# Recognition of YiaL by a helical minibinder

The target was YiaL, a protein from Bacteroidales; the sequence used may represent one domain of it.

Target sequence: MVLDSIENATRYVGLNPLFEKAFQFIKQLDASNLPDGSFEIEGDSLKGSVVSADLKSRTEARLEIHRRFIDIQIPVAKEEIFGWRSLKTLNDPMGEFDSQNDFQLFDDEPSAYIRVNPGQFIIFFPEDAHAPLIGEGNTRKVILKVSVQ

The binder had 85 residues and began as: MSKAVRLLVSFMKSSGFSKDFVEKQEPLQEKAHREGDLDDVMEATRDYVYNEAPKSLVAQYGTPERLIAYFNTLLPHYMRKYANE

In silico complex, binder last:
Amino acid sequence: MVLDSIENATRYVGLNPLFEKAFQFIKQLDASNLPDGSFEIEGDSLKGSVVSADLKSRTEARLEIHRRFIDIQIPVAKEEIFGWRSLKTLNDPMGEFDSQNDFQLFDDEPSAYIRVNPGQFIIFFPEDAHAPLIGEGNTRKVILKVSVQ
Amino acid sequence: MSKAVRLLVSFMKSSGFSKDFVEKQEPLQEKAHREGDLDDVMEATRDYVYNEAPKSLVAQYGTPERLIAYFNTLLPHYMRKYANE
Repeated sequence: MVLDSIENATRYVGLNPLFEKAFQFIKQLDASNLPDGSFEIEGDSLKGSVVSADLKSRTEARLEIHRRFIDIQIPVAKEEIFGWRSLKTLNDPMGEFDSQNDFQLFDDEPSAYIRVNPGQFIIFFPEDAHAPLIGEGNTRKVILKVSVQ
Repeated sequence: MSKAVRLLVSFMKSSGFSKDFVEKQEPLQEKAHREGDLDDVMEATRDYVYNEAPKSLVAQYGTPERLIAYFNTLLPHYMRKYANE
């Protein structure tokens, strides 16, 4: 898991071949001019969405993992809190991994809660279980899905 | 309202399911909780997601299929876990 300011993003471009392109997109991003919905940056390998959502309580948010994509999440309206837990420590799966939809949910409690502010980003790798959209009120964010390979 | 249904309704509201759909589905979820048959709830959710769900709700999950799969993971889990509550 990586939490940092967008201005520091170049530190991490070596972690995936598509991160340089992903961070170039984020630097040029004007979320006020993007409609909610999905978009592609580089075919199926680098894609994203603009999400408007109500924030939820810590007990309503569920830990999820992805295997094929790395999440880069960028709050643009207000802070978002994420629950986090290492995959190796998870004990309470909600069903089996869904390979078609690239997720598994867990009823485990997060081991940490991480505040991410506008101007920051958070990266969740496949080993990072995360519970999104924790807080009060509503928010808007950008999510990038970056192919692991 | 049973505990399973409260949790599922809370998920739908916070995810951006429409108020009208949530109100229509709540009695189906209560029936499913009482009788143990989830088919009507799953069918109604699938129809809503493909035909009525706003782009913002679908965007939160990426695809209609992933949103349906996400809901169909929570539904049986809460119904079994809180069957007597």

The target's site combined strand residues, including Gly37, Val51 and Leu105, with loop residues, including Glu60, Met94, Phe103 and Asp107. The binder met it mainly through helices 4 and 5, with a small contribution from helix 1.

Every structure and binding outcome here was computed, and none came from measurement. Each mutant was made from, and compared with, the baseline, meaning the best design up to that point. All changes were to binder residues.

## 1. Ser14Tyr/Ala69Leu

Ser14, in helix 1, grazed the target's Asp54 and Lys56; Ala69, in helix 5, rested against target Phe103. When both changes were introduced, predicted affinity fell sharply. Tyr14 reached target Glu60 and Leu69 added target Asp98 and Asn101, but binder Arg66 lost its hydrogen bond to target His66. The added bulk may have unseated helix 5, though neither change was isolated.

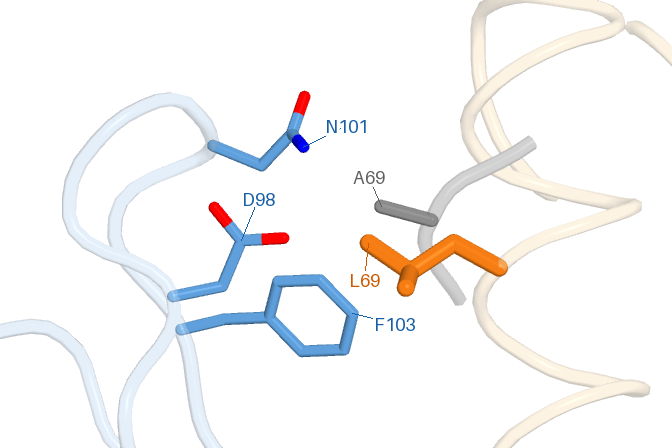
Ala69Leu beside target Asp98, Asn101 and Phe103, with the old side chain gray, the new one orange and target residues blue. Throughout, dashed lines are the polar contacts of just the one model drawn; the text counts only contacts that most of the models share.

## 2. Glu65Val/Lys81His

Glu65, in helix 5, brushed target Asn101, while Lys81, farther along, formed a salt bridge with target Asp107. Computed affinity following these changes decreased greatly. Val65 remained peripheral, and His81 hardly reached Asp107. Losing the salt bridge was the likelier cause, since histidine is shorter than lysine and usually uncharged.

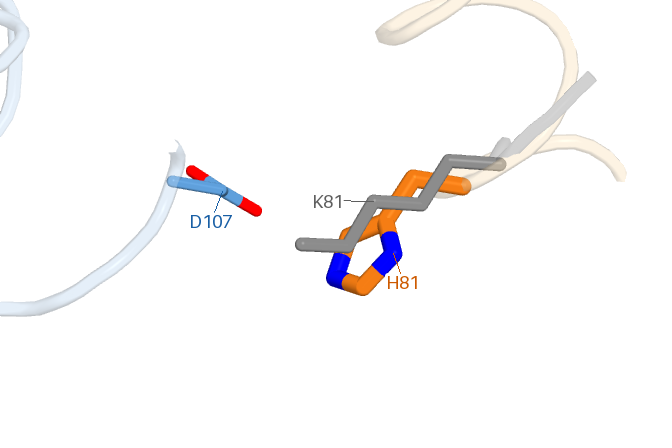
Lys81His with target Asp107.

## 3. His77Asn

His77, in helix 5, lay against target Met94 and Asp107 and hydrogen-bonded to the latter. The binder with His77Asn was predicted to match the baseline, which was retained. Asn77 kept only the Met94 contact, suggesting that histidine's hydrogen bond contributed little.

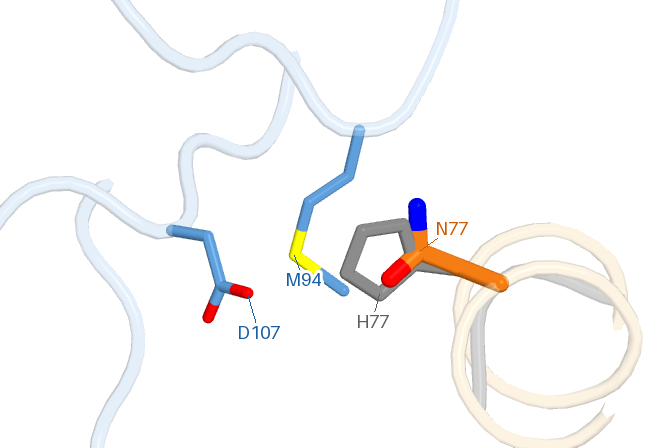
His77Asn with target Met94 and Asp107.

## 4. Glu65Thr/Arg66Phe

Beside the peripheral Glu65, binder Arg66 made a salt bridge with target Glu64, hydrogen-bonded to target His66 and the Asn101 backbone, and leaned on Asn101 and Phe103. With both replaced, predicted affinity held. Thr65 stayed marginal, and Phe66 kept just the packing. Removing a positive charge near target Lys145 may have offset the lost polar bonds.

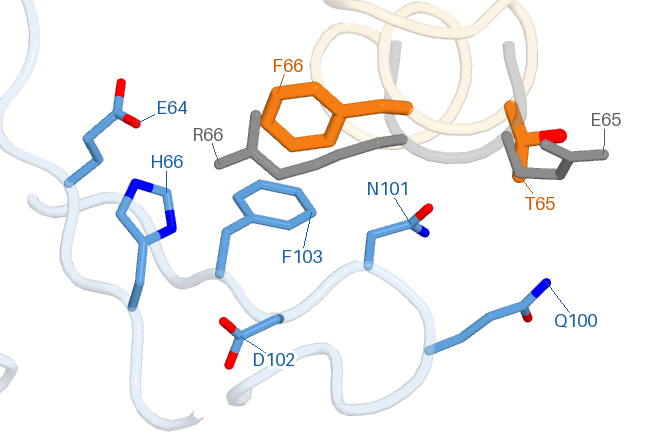
Arg66Phe and Glu65Thr near target Glu64, His66, Asn101 and Phe103.

## 5. Ser10Leu/Gln60Ala

Ser10, in helix 1, hydrogen-bonded to target Glu60; Gln60, in helix 4, lay across target Val51 and Leu133. Relative to the baseline, modelled affinity decreased. Leu10 touched Glu60 but could not hydrogen-bond to it, and the short Ala60 scarcely reached the hydrophobic patch. Either loss could have been responsible.

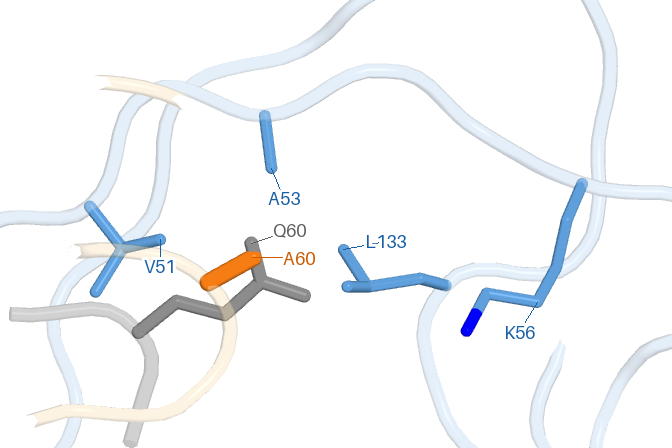
Gln60Ala with target Val51, Ala53 and Leu133.

## 6. Ser10Lys/Gln60Trp

The same serine at target Glu60 and glutamine over target Val51 and Leu133 were exchanged for larger residues. This binder was predicted to underperform the baseline. Lys10 met Glu60 without a salt bridge or hydrogen bond. Trp60 extended to target Pro132, Lys141 and Ile143, while binder Arg66 lost its bond to target His66. Broader contact apparently did not repay the lost hydrogen bonds, or the indole fitted poorly.

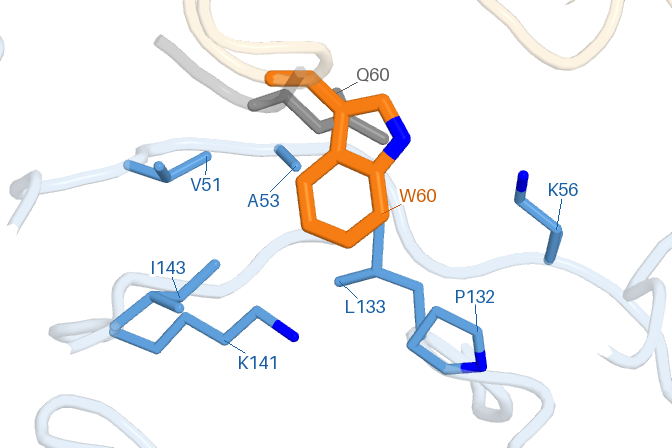
Gln60Trp among target Val51, Pro132, Leu133, Lys141 and Ile143.

## 7. Ala59Val

Ala59, in helix 4, sat against target Gly37, its backbone hydrogen-bonded to target Ser49. When valine was put there, predicted affinity rose, and the mutant became the baseline. Val59 kept the Gly37 contact without the backbone bond; binder Gln60 gained target Ala53, and binder Arg66 no longer lay close to target Lys145. Glycine leaves room above a strand, which the larger hydrophobic group probably filled better.

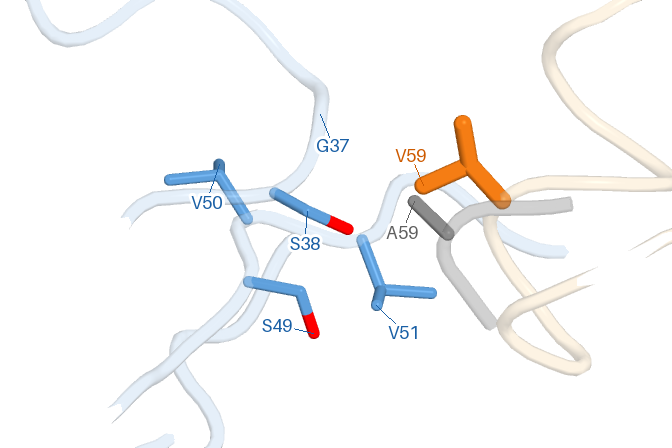
Ala59Val near target Gly37, Ser49 and Val51.

## 8. Gln60Leu

Binder Gln60 now covered target Val51, Ala53 and Leu133. Computed affinity following Gln60Leu was maintained, and glutamine stayed. Leu60 kept Val51 and Ala53 but not Leu133, suggesting that a medium-sized side chain served here with or without an amide.

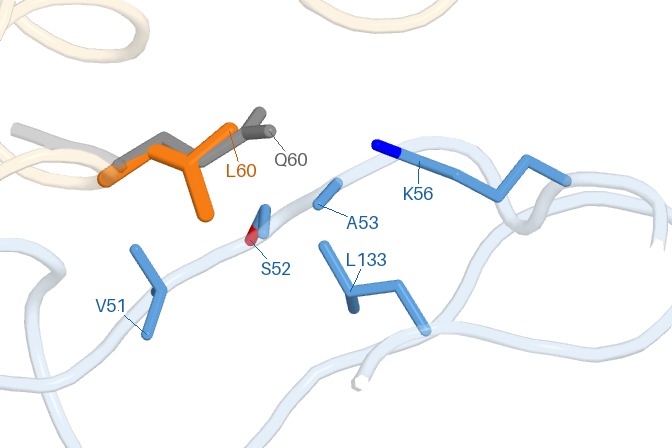
Gln60Leu with target Val51, Ala53 and Leu133.

## 9. Ala69Lys/His77Gly

Binder Ala69 touched target Phe103, and binder His77 engaged target Met94 and Asp107. The double mutant was predicted to bind far more weakly than the baseline. Lys69 still met Phe103, whereas Gly77 made no lasting contact. Crowding at 69, lost packing at 77 and glycine's tendency to loosen helices were all plausible causes.

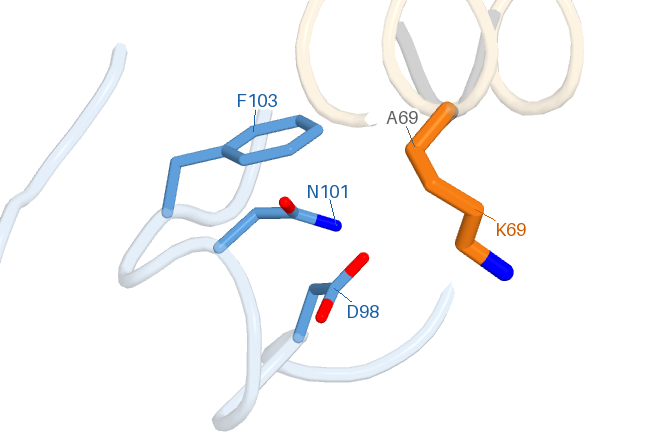
Ala69Lys beside target Asp98, Asn101 and Phe103.

## 10. Leu74Ile

Leu74, midway along helix 5, nestled against target Met94 and Leu105. When isoleucine was substituted, predicted affinity held, and the baseline stood. Ile74 kept both partners, so hydrophobic volume seemed to matter more than branching.

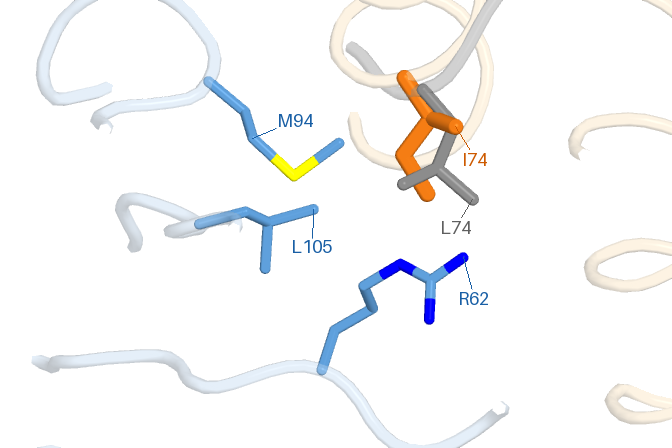
Leu74Ile with target Arg62, Met94 and Leu105.

## 11. Val59Leu/His77Tyr

Binder Val59 covered target Gly37, while binder His77 touched target Met94 and hydrogen-bonded to Asp107. Modelled affinity following these changes increased, and both were carried forward. Leu59 added target Asp36. Tyr77 preserved the packing and hydrogen-bonded to both Asp92 and Asp107 of the target. A ring tipped with a hydroxyl plausibly suited a methionine flanked by carboxylates, but the gain could not be assigned to either change alone.

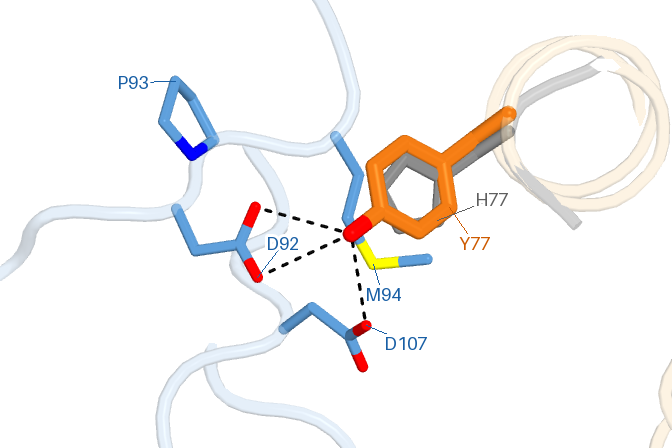
His77Tyr with target Asp92, Pro93, Met94 and Asp107.

## 12. Thr73Pro/Tyr77His

Thr73, in helix 5, rested on target Met94 and Leu105, a turn from the tyrosine bridging target Asp92 and Asp107. The binder with Thr73Pro/Tyr77His was expected to bind less well than the baseline. Pro73 lost most of that packing, and His77 traded Asp92 for the backbone of target Pro93. Contacts also shifted in helices 1 and 4. Proline may have distorted the helix, although the loss of tyrosine could also have mattered.

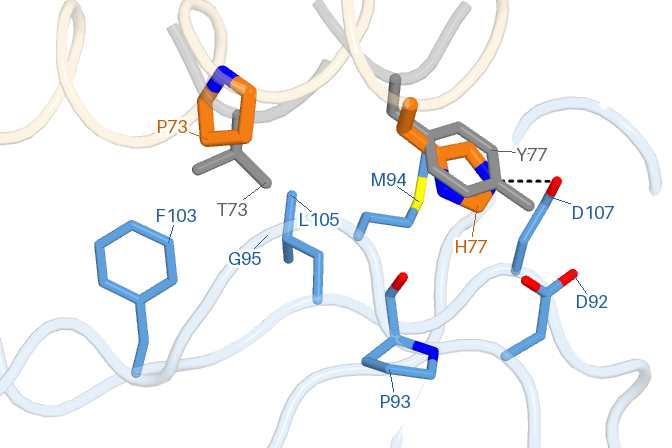
Tyr77His and Thr73Pro near target Asp92, Pro93, Met94, Leu105 and Asp107.

## 13. Ala69Gly

The methyl group of binder Ala69 lay against target Phe103. When it was removed, predicted affinity held, and alanine was kept. Gly69 only skimmed target Asp98 and Phe103, implying that the methyl contact was dispensable.

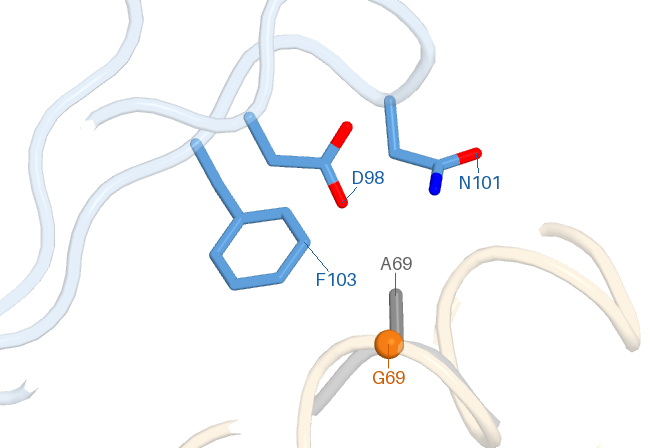
Ala69Gly beside target Asp98, Asn101 and Phe103.

## 14. Glu65Asp/Glu85Gln

Binder Glu65 grazed target Asn101, and the C-terminal Glu85 had no persistent partner. Computed affinity was maintained, leaving the baseline in place. Asp65 was equally marginal and Gln85 stayed clear of the target, as might be expected of conservative changes outside the core interface.

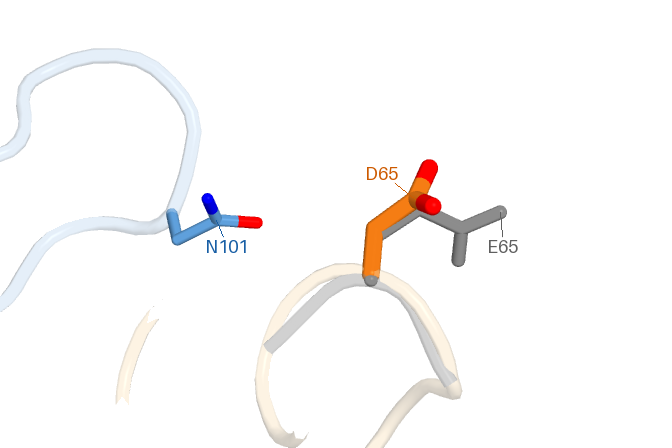
Glu65Asp with target Asn101.

## 15. Tyr61Ala/Thr73Val

Tyr61, in helix 4, brushed target Lys56, and binder Thr73 contacted target Met94 and Leu105. This mutant was predicted to match the baseline and was not adopted. Ala61 lost contact, while Val73 kept both partners and added target Phe103. Valine resembles threonine in shape, so the hydroxyl was probably unnecessary.

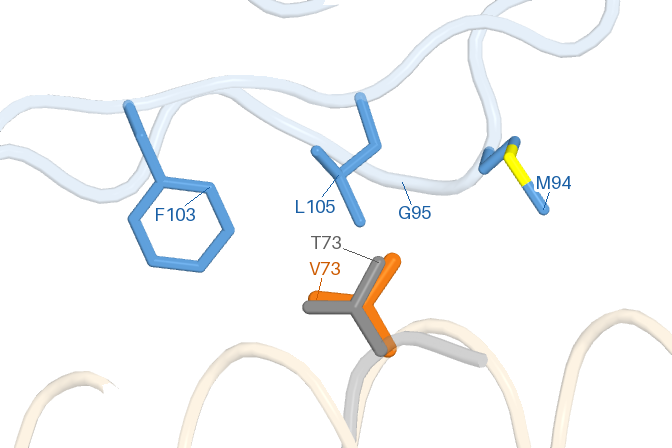
Thr73Val with target Met94, Phe103 and Leu105.

## 16. Ser15Tyr/Tyr70Asn

Ser15, in helix 1, lightly touched target Lys56. Tyr70, in helix 5, covered target Phe103 and Leu105 and by now hydrogen-bonded to target Glu64. With both changes in, predicted affinity held, and the baseline remained. Asn70 largely withdrew, but Tyr15 settled against Lys56 and bonded to the backbone of target Glu60, which binder Phe11 and Ser14 also reached. Gains along helix 1 may have balanced losses along helix 5.

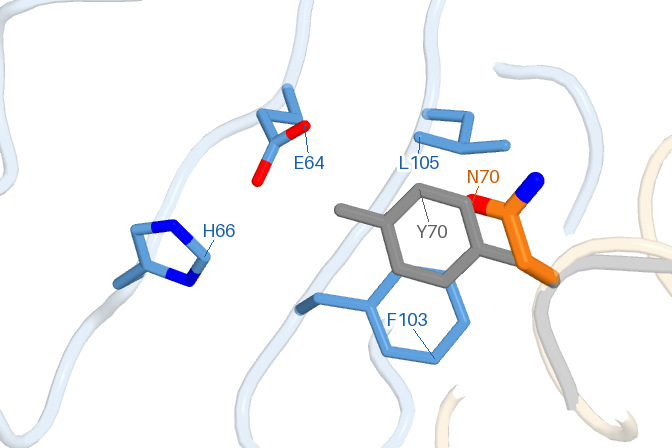
Tyr70Asn with target Glu64, His66, Phe103 and Leu105.

## 17. Ala69Phe

Binder Ala69, still against target Phe103, was replaced by an aromatic residue. Modelled affinity following this single change decreased steeply. Phe69 contacted target Asp98 and Phe103, but binder Leu74 parted from target Leu105, as it had in mutant 1. The ring probably wedged helix 5 away, consistent with the large predicted losses whenever leucine or lysine occupied this position.

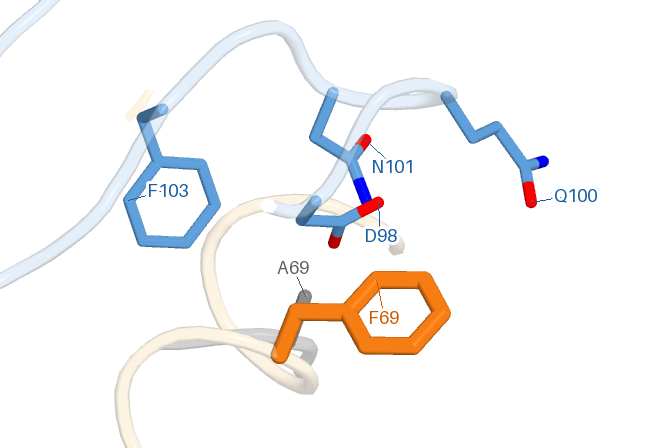
Ala69Phe beside target Asp98, Asn101 and Phe103.

## The resulting design

The best design overall was mutant 11, which differed from the start by Ala59Leu/His77Tyr. Its interface was modelled with confidence, and its predicted binding was far better than that of the starting binder.

Final sequence: MSKAVRLLVSFMKSSGFSKDFVEKQEPLQEKAHREGDLDDVMEATRDYVYNEAPKSLVLQYGTPERLIAYFNTLLPYYMRKYANE

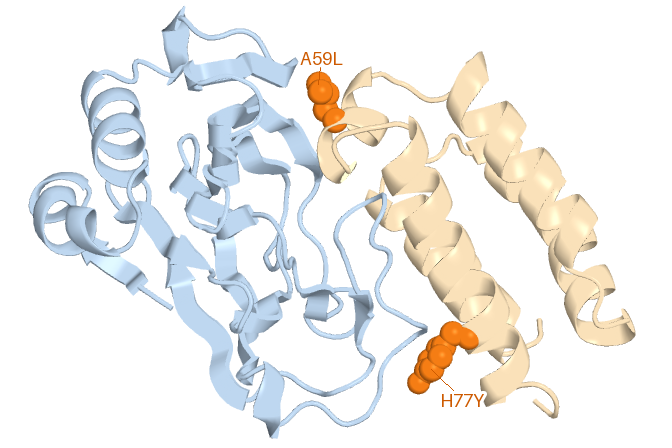
The whole final complex, with the target pale blue, the binder pale orange and side chains that differ from the start as orange spheres.

## What the target wanted

The predictions favored a helix lying close along the target's Met94, Phe103 and Leu105. On the binder, this meant alanine or glycine at 69, threonine or valine at 73, and leucine or isoleucine at 74. Tyr70 covered the same patch, and its loss was tolerated in a mutant that gained contacts through helix 1. Binder position 66 accepted arginine or phenylalanine against target Asn101 and Phe103.

At the target's acidic Asp92 and Asp107, the favored design offered Tyr77 for hydrogen bonds and Lys81 for salt bridges, while its Tyr78 bonded to target Arg62. Helix 4 did best with valine or leucine at 59, over target Gly37, and glutamine or leucine at 60, over target Val51 and Ala53. Binder Ser10 supplied a hydrogen bond to target Glu60.

The clearest thing to avoid was bulk at binder position 69. On the weaker evidence of paired changes, the predictions also disfavored histidine at 81, proline at 73, glycine at 77, and replacing Ser10 while making residue 60 very small or very large.